# Designing a minibinder against a DUF6950 domain-containing protein

Target sequence: MSGRFHPAVERARARWRSEPFAWGAADCIISVCDYLLDRTGIDPAAPWRGSYCTPEGAEAICLRHGAALGLMRHGMARAGFVPGEPVPGAAVVVDMFGHEITGIFLGGRQTMLRLEGRGLVDWPAPVLEAWPCA

Starting binder, 65 residues: MTNKEKFREKLSKSGDKVQKYIEELEKELDESGEVEISYEEIEEKFTPEEKEVLFELLYWFLFKL

Predicted starting complex, target first:
């Protein structure tokens, strides 16, 4: 019955429930990159990790790459992750009510998201891009 | 009207089942500072008509307040 998801997905969920959202340390992008670092040993956020600690700083770095999707593409490509099918455990960028949000795909069209002030949200947002972690 | 007041008006016009679900989320947020929302749970509990109203309220709850 256990083992529906890779253990790193379960660890990320536990951390997202127990640790507060924080821009630059535990926001949606950094949280998914922490998951990838835990799962694969490779940090896609290495080029910008630690460079901001405010929502304005997060916005500025995203704008340098166009948007949140552009920043994620940059980090993932630099780290050697290849886009592919949204399989369970894939890192994804989704469109949620017009917002680009990074998350971990759960299967069944659902994505695990970490949202400011709301915590952990499982939501069936359209996937804009996916990176299977293997 | 503030976004909070608009949300309260929308909520007051919704059915009891939808109101109760949102109120439980508000209680969870107040008590723990975070909420957990599962689409599968919503699919199991609500009719399509109820979900339409609920998703509008969830949009406001998640992004407009």
């Amino acid at each position: 019955m256990s083992g529906r998801f890779h253990p790193a997905v379960e660890r990320a969920r536990a951390r997202w429930r127990s640790e507060p959202f924080a821009w630059g340390a535990a926001d949606c992008i950094i949280s998914v990159c922490d998951y990838l670092l835990d799962r694969t040993g490779i940090d896609p956020a290495a080029p910008w990790r630690g460079s901001y600690c405010t929502p304005e700083g997060a916005e500025a770095i995203c704008l340098r790459h166009g948007a949140a999707l552009g920043l994620m593409r940059h980090g993932m490509a630099r780290a050697g992750f290849v886009p592919g099918e949204p399989v369970p455990g894939a890192a994804v960028v989704v469109d949620m009510f017009g917002h680009e949000i990074t998350g971990i795909f759960l299967g069944g069209r659902q994505t695990m998201l970490r949202l400011e002030g709301r915590g952990l949200v499982d939501w069936p947002a359209p996937v804009l891009e996916a990176w299977p972690c293997a | 009207m503030t976004n909070k007041e608009k949300f309260r008006e929308k909520l007051s016009k919704s059915g009891d089942k939808v109101q109760k679900y949102i109120e439980e989320l508000e209680k969870e947020l107040d008590e723990s500072g975070e909420v957990e929302i599962s689409y599968e749970e919503i699919e199991e509990k609500f009719t399509p008509e109820e979900k339409e109203v609920l998703f509008e309220l969830l949009y406001w709850f998640l992004f407009k307040l």

The site on this DUF6950 protein is mostly strand, including M96, H99, I101, Q110, L115 and the run from R118 to W123. Target loops add F97, R109, G117 and P124, while R13 and R17 lie in helix. All structures and binding effects here are computed, not measured. Each trial makes one or more swaps in the reference, the best design so far, and is judged against it.

Trial 1. E34→D with I37→M, both in the binder's strand, is predicted to be neutral for binding. Neither the start nor the variant can be placed reliably on the target, so there are no contacts to compare. The start remains the reference.

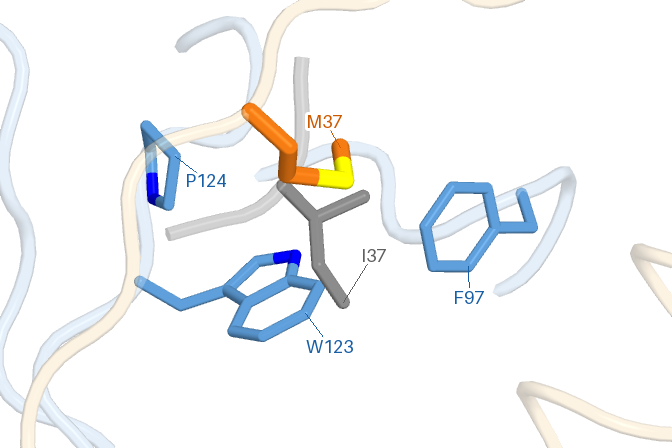
I37→M near target F97, W123 and P124, with the old binder laid onto the new pose, the old side chain gray, the new one orange and target residues blue. The close-ups each come from a single predicted structure, whose polar contacts are dashed; the text follows the consensus of the predictions, so the two can differ.

Trial 2. Change: S38→T, in the loop after the binder's strand. Predicted effect on the binder's hold: much tighter. The binder now takes a defined position, with T38 against target Q110. Threonine keeps the hydroxyl and adds a methyl branch that may steady the end of the strand, though one contact hardly explains so large a gain. T38 is carried forward.

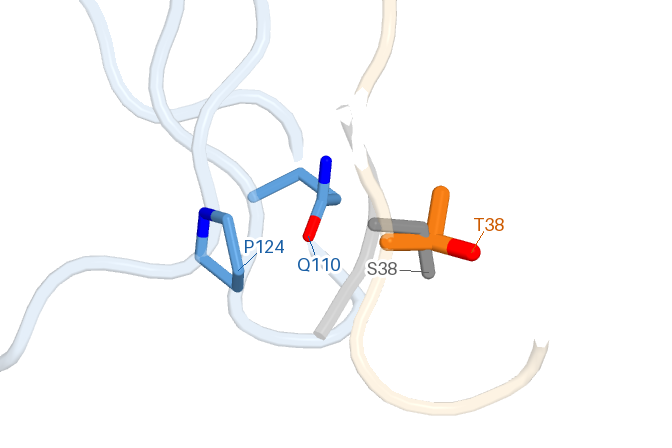
S38→T near target Q110 and P124, with the old binder laid onto the new pose.

Trial 3. For F63→D with L65→A, predicted binding deteriorates sharply relative to the reference. F63, in the binder's fourth helix, lies against target M96, F97, H99 and I101, while the terminal L65 only grazes target R118. The variant has no dependable placement. A carboxylate should suit that largely nonpolar patch poorly, but the two swaps are not separated here. Neither is kept.

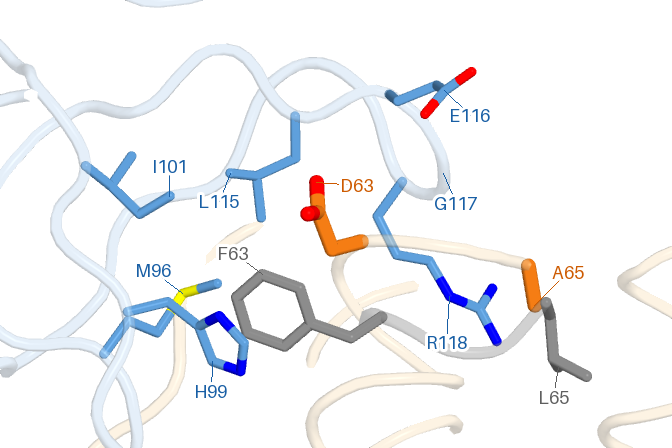
F63→D and L65→A near target M96, H99, I101 and R118.

Trial 4. With E36→K and L62→F, the binder is predicted to grip the target far better. On the strand, E36 holds a negative charge close to target D122; K36 keeps the contact without the like charge. In the fourth helix, F62 retains leucine's contacts with target M96, L115, V121 and W123 and also reaches R118. Binder L58 gains contact with target F97. Less repulsion and fuller packing are both plausible, and this trial cannot apportion them. Both swaps enter the reference.

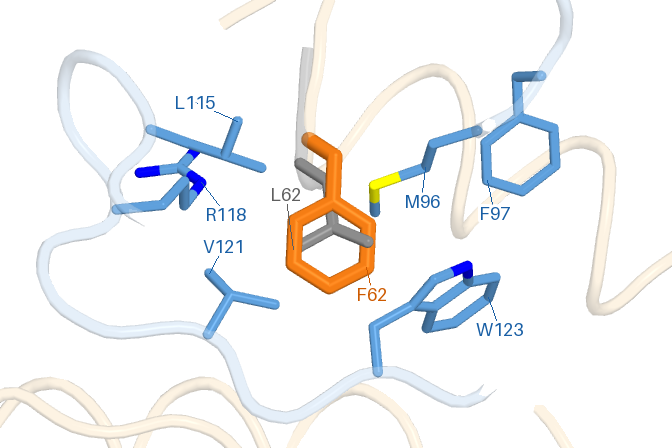
L62→F among target M96, F97, L115, R118, V121 and W123.

Trial 5. Flag on E34→Y: predicted affinity gain. In the binder's strand, E34 forms a salt bridge with target R17 and touches L120, but also sits near the acidic D122. Y34 gives up the salt bridge, hydrogen-bonds to target R13 and D122, and rests against R17, L120 and D122. Binder S32 gains a backbone hydrogen bond to target R17. A neutral ring with a hydroxyl seems to suit this mix of charges better than an acid does. Y34 is kept.

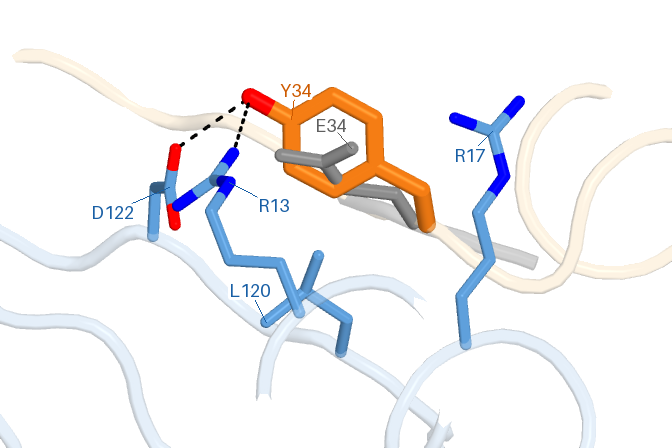
E34→Y beside target R13, R17, L120 and D122.

Trial 6. Versus the reference, F55→K is predicted to bind worse. F55, in the fourth helix, lies against the rings of target F97 and W123. Lysine only brushes F97 and loses W123, so the cost probably comes from weaker packing on this aromatic pair. F55 stays.

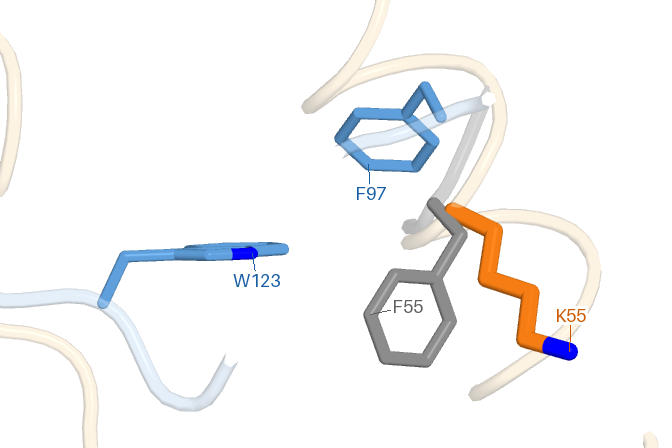
F55→K beside target F97 and W123.

Trial 7. F62→Y with L65→E is computed to be strongly unfavorable for binding. Y62 keeps target M96, L115, R118 and V121 but loses W123, and binder Y34 loses its hydrogen bond to target R13. A new salt bridge from E65 to target R118 does not compensate, nor does contact between binder I37 and target V121. The added hydroxyl may fit poorly in the nonpolar pocket, though neither swap is isolated. The reference stands.

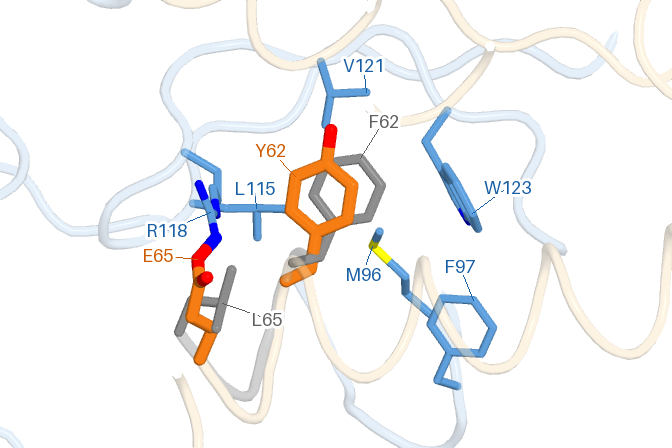
F62→Y and L65→E near target M96, L115, R118, V121 and W123.

Trial 8. Change: L65→Q. Predicted effect on the hold: neither tighter nor looser. Glutamine settles against target R118, which leucine only skims. The closer contact brings no evident benefit, perhaps because the last residue of a chain tends to be mobile. The reference keeps L65.

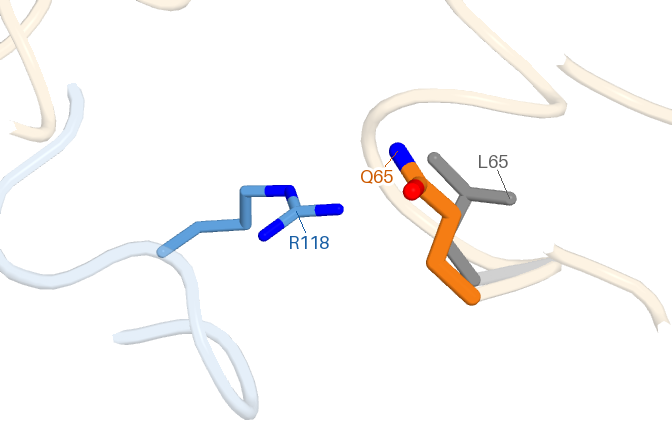
L65→Q beside target R118.

Trial 9. For L58→A, predicted binding deteriorates greatly relative to the reference. L58 sits about one helical turn from F55 and shares its target partners, F97 and W123. With alanine, the binder no longer docks convincingly. A lone methyl group is probably too short to cover those rings. L58 stays.

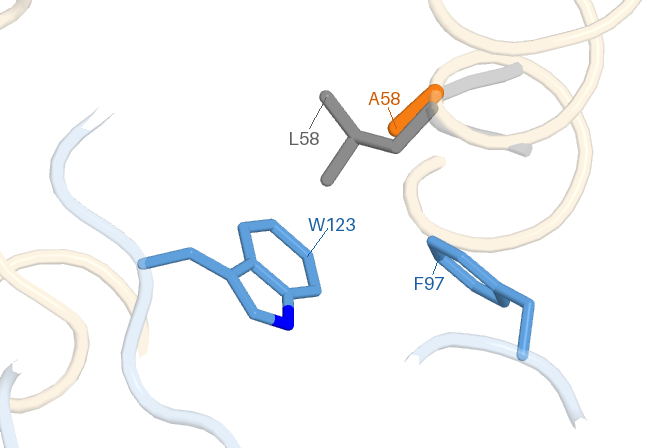
L58→A near target F97 and W123, with the variant laid onto the earlier design's pose.

Trial 10. With F62→L, the binder is predicted to grip the target far worse. Leucine still meets target M96, V121 and W123 but lets go of L115 and R118. Binder Y34 also loses its hydrogen bond to target R13, and binder L58 parts from target F97. This reversal isolates one swap from trial 4 and indicates that the phenyl ring matters in itself, possibly by seating the whole helix. F62 stays.

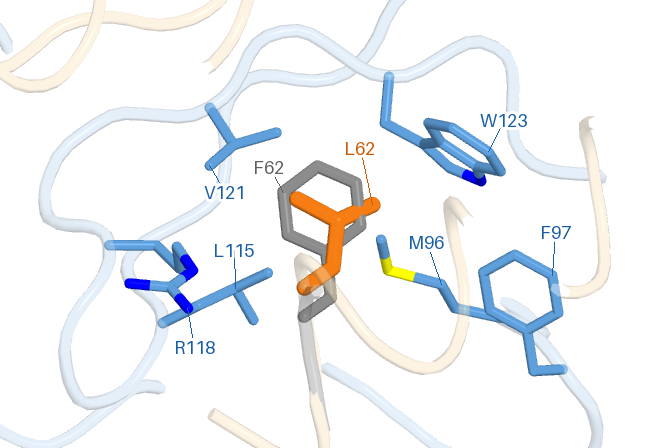
F62→L among target M96, F97, L115, R118, V121 and W123.

Trial 11. Flag on F55→K with F62→L: large predicted affinity loss. K55 contacts target F97 but not W123, and the hydrogen bond from binder Y34 to target R13 disappears. Here L62 touches all the same target residues as phenylalanine, so the partners alone may say little about the quality of fit. The outcome agrees with each swap's separate result, and neither is kept.

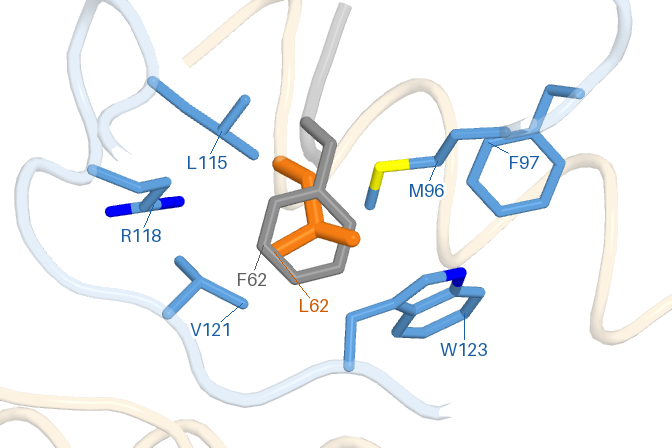
F62→L with target M96, F97, L115, R118, V121 and W123 around it.

Trial 12. Versus the reference, K36→R is predicted to bind far worse. Both side chains are positive and both lie against target D122. The only contact lost is the hydrogen bond from binder Y34 to target R13. The bulkier guanidinium group may disturb its strand neighbor, but the contacts do not explain the size of the drop. K36 stays.

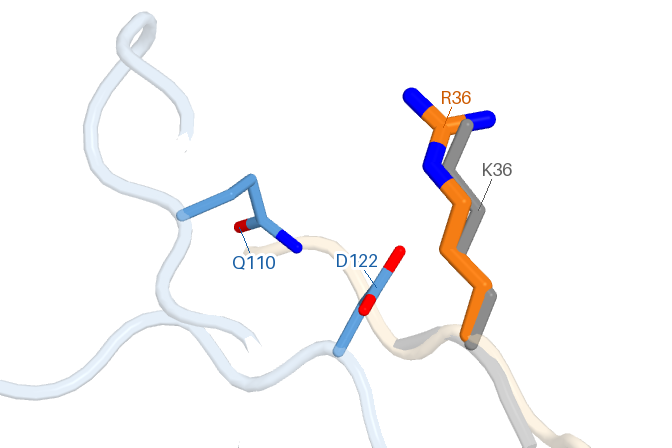
K36→R near target Q110 and D122.

Trial 13. F63→V is predicted to be highly unfavorable for binding. The phenyl ring spans target M96, F97, H99 and I101; with valine, no reliable binding mode emerges. Valine is nonpolar, but it is small and a poor helix former, which suggests that hydrophobicity alone is insufficient here. F63 stays.

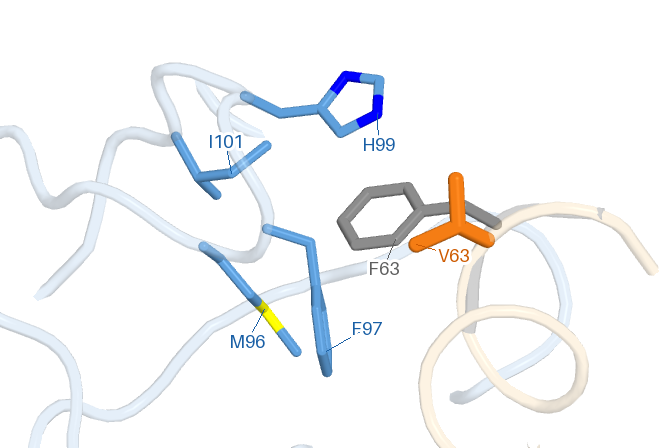
F63→V near target M96, F97, H99 and I101, with the variant laid onto the earlier design's pose.

Trial 14. Change: T38→L with F62→V. Predicted effect on the hold: much looser. In the current reference T38 only grazes target Q110 and P124, and L38 grazes just Q110. V62 keeps target M96 and W123 but loses L115, R118 and V121. The backbone hydrogen bond between binder G33 and target L120 goes, as does contact between binder L58 and target F97. An underfilled pocket would fit trial 10, although L38 may contribute. Both swaps are dropped.

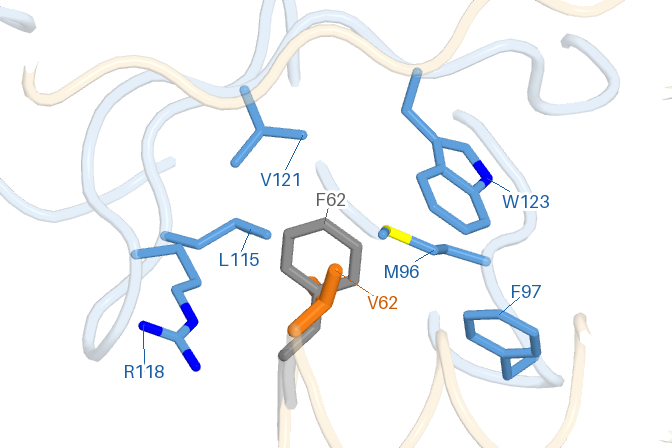
F62→V among target M96, F97, L115, R118, V121 and W123.

Trial 15. For Y34→Q, predicted binding deteriorates relative to the reference. Glutamine preserves the hydrogen bond to target R13 and the contacts with R17 and L120, but no longer engages D122. Backbone hydrogen bonds from binder S32 to target R17 and from binder G33 to target L120 also vanish, while binder L65 gains contact with target R118. Reaching R13 is apparently not enough; tyrosine may also brace the preceding turn. Y34 stays.

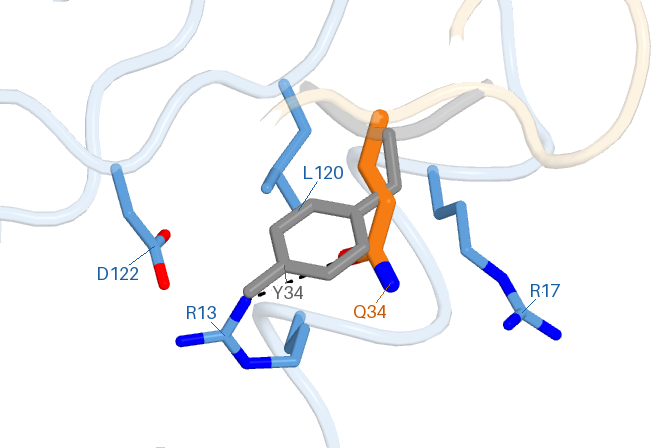
Y34→Q beside target R13, R17, L120 and D122.

Trial 16. With G33→V and F63→Y, the modelled grip on the target is far worse. In the reference, G33 pairs its backbone with target L120, and F63 covers target M96, F97, H99 and I101. The variant's position is too uncertain to read contacts from. Valine may strain a turn suited to glycine, or the hydroxyl may disrupt the nonpolar patch, or both. Neither swap is kept.

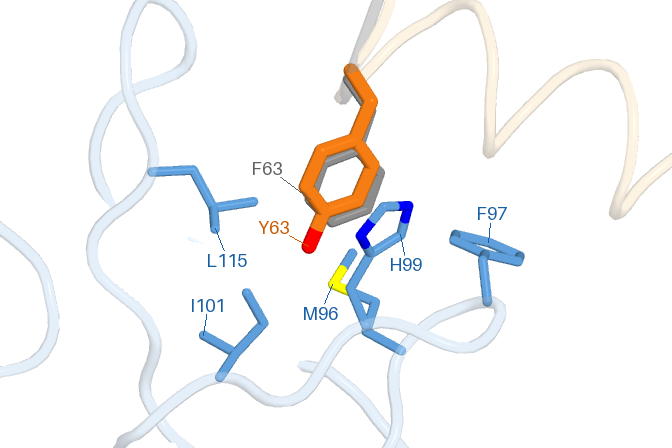
F63→Y near target M96, F97, H99, I101 and L115.

Trial 17. Flag on I37→S with F55→M: large predicted affinity loss. S37 keeps the backbone hydrogen bonds to target Q110 and D122 and the contact with W123, but loses P124. M55 holds target F97 and loses W123. Binder F62 picks up target F97, but G33 loses its bond to target L120 and Y39 leaves target P124. Thinner nonpolar packing around W123 and P124 is a likely cause, with each swap's share unknown. The reference stands.

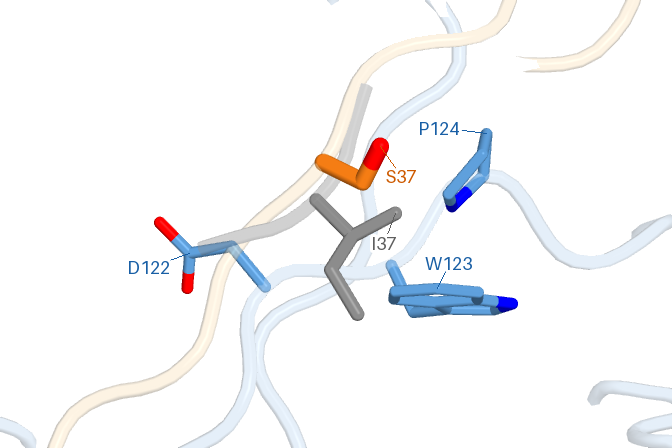
I37→S beside target D122, W123 and P124.

Trial 18. Versus the reference, I37→V with L65→Q is predicted to bind better. V37 keeps isoleucine's backbone hydrogen bonds to target Q110 and D122 and its contacts with W123 and P124. Q65 rests against target R118 more fully than leucine does. Since L65→Q alone is neutral on this same reference, the gain appears to need V37, by itself or together with Q65. The unchanged contacts at 37 do not show why. Both swaps are kept.

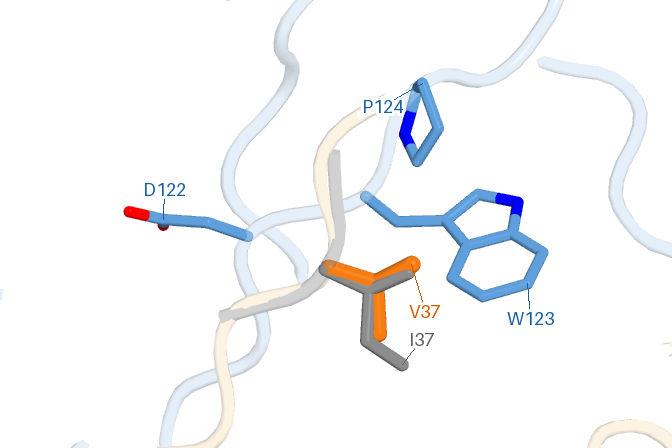
I37→V beside target D122, W123 and P124.

The best design overall comes from trial 18 and carries E34→Y, E36→K, I37→V, S38→T, L62→F and L65→Q. It is predicted to bind far better than the start, with a confidently modelled interface.

Final sequence: MTNKEKFREKLSKSGDKVQKYIEELEKELDESGYVKVTYEEIEEKFTPEEKEVLFELLYWFFFKQ

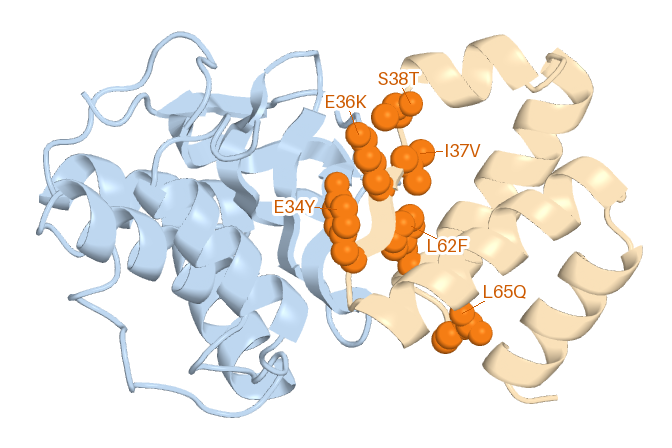
The final complex, with the target pale blue, the binder pale orange and side chains that differ from the start as orange spheres.

For this target, the predictions favor a binder that pairs a strand with the target's and lays a nonpolar helix alongside. Binder G33, V35 and V37 supply backbone hydrogen bonds along target L120 and D122. Position 34 favors tyrosine over glutamate or glutamine, apparently because it engages target R13, R17 and D122 together. Position 36 favors lysine over arginine, and acids near target D122 seem best avoided. Position 37 does best with a compact, branched, nonpolar side chain against target W123 and P124. Threonine is favored over serine at 38, despite little direct contact.

On the helix, the predictions favor large nonpolar side chains: F55 and L58 against target F97 and W123, F62 in the target pocket lined by M96, L115, R118, V121 and W123, and F63 across target M96, F97, H99 and I101. Smaller or charged replacements at these positions fare worse. So do the variants with tyrosine at 62 or 63, though each also carries a second swap. The terminal position 65, beside target R118, appears more forgiving and accepts either leucine or glutamine.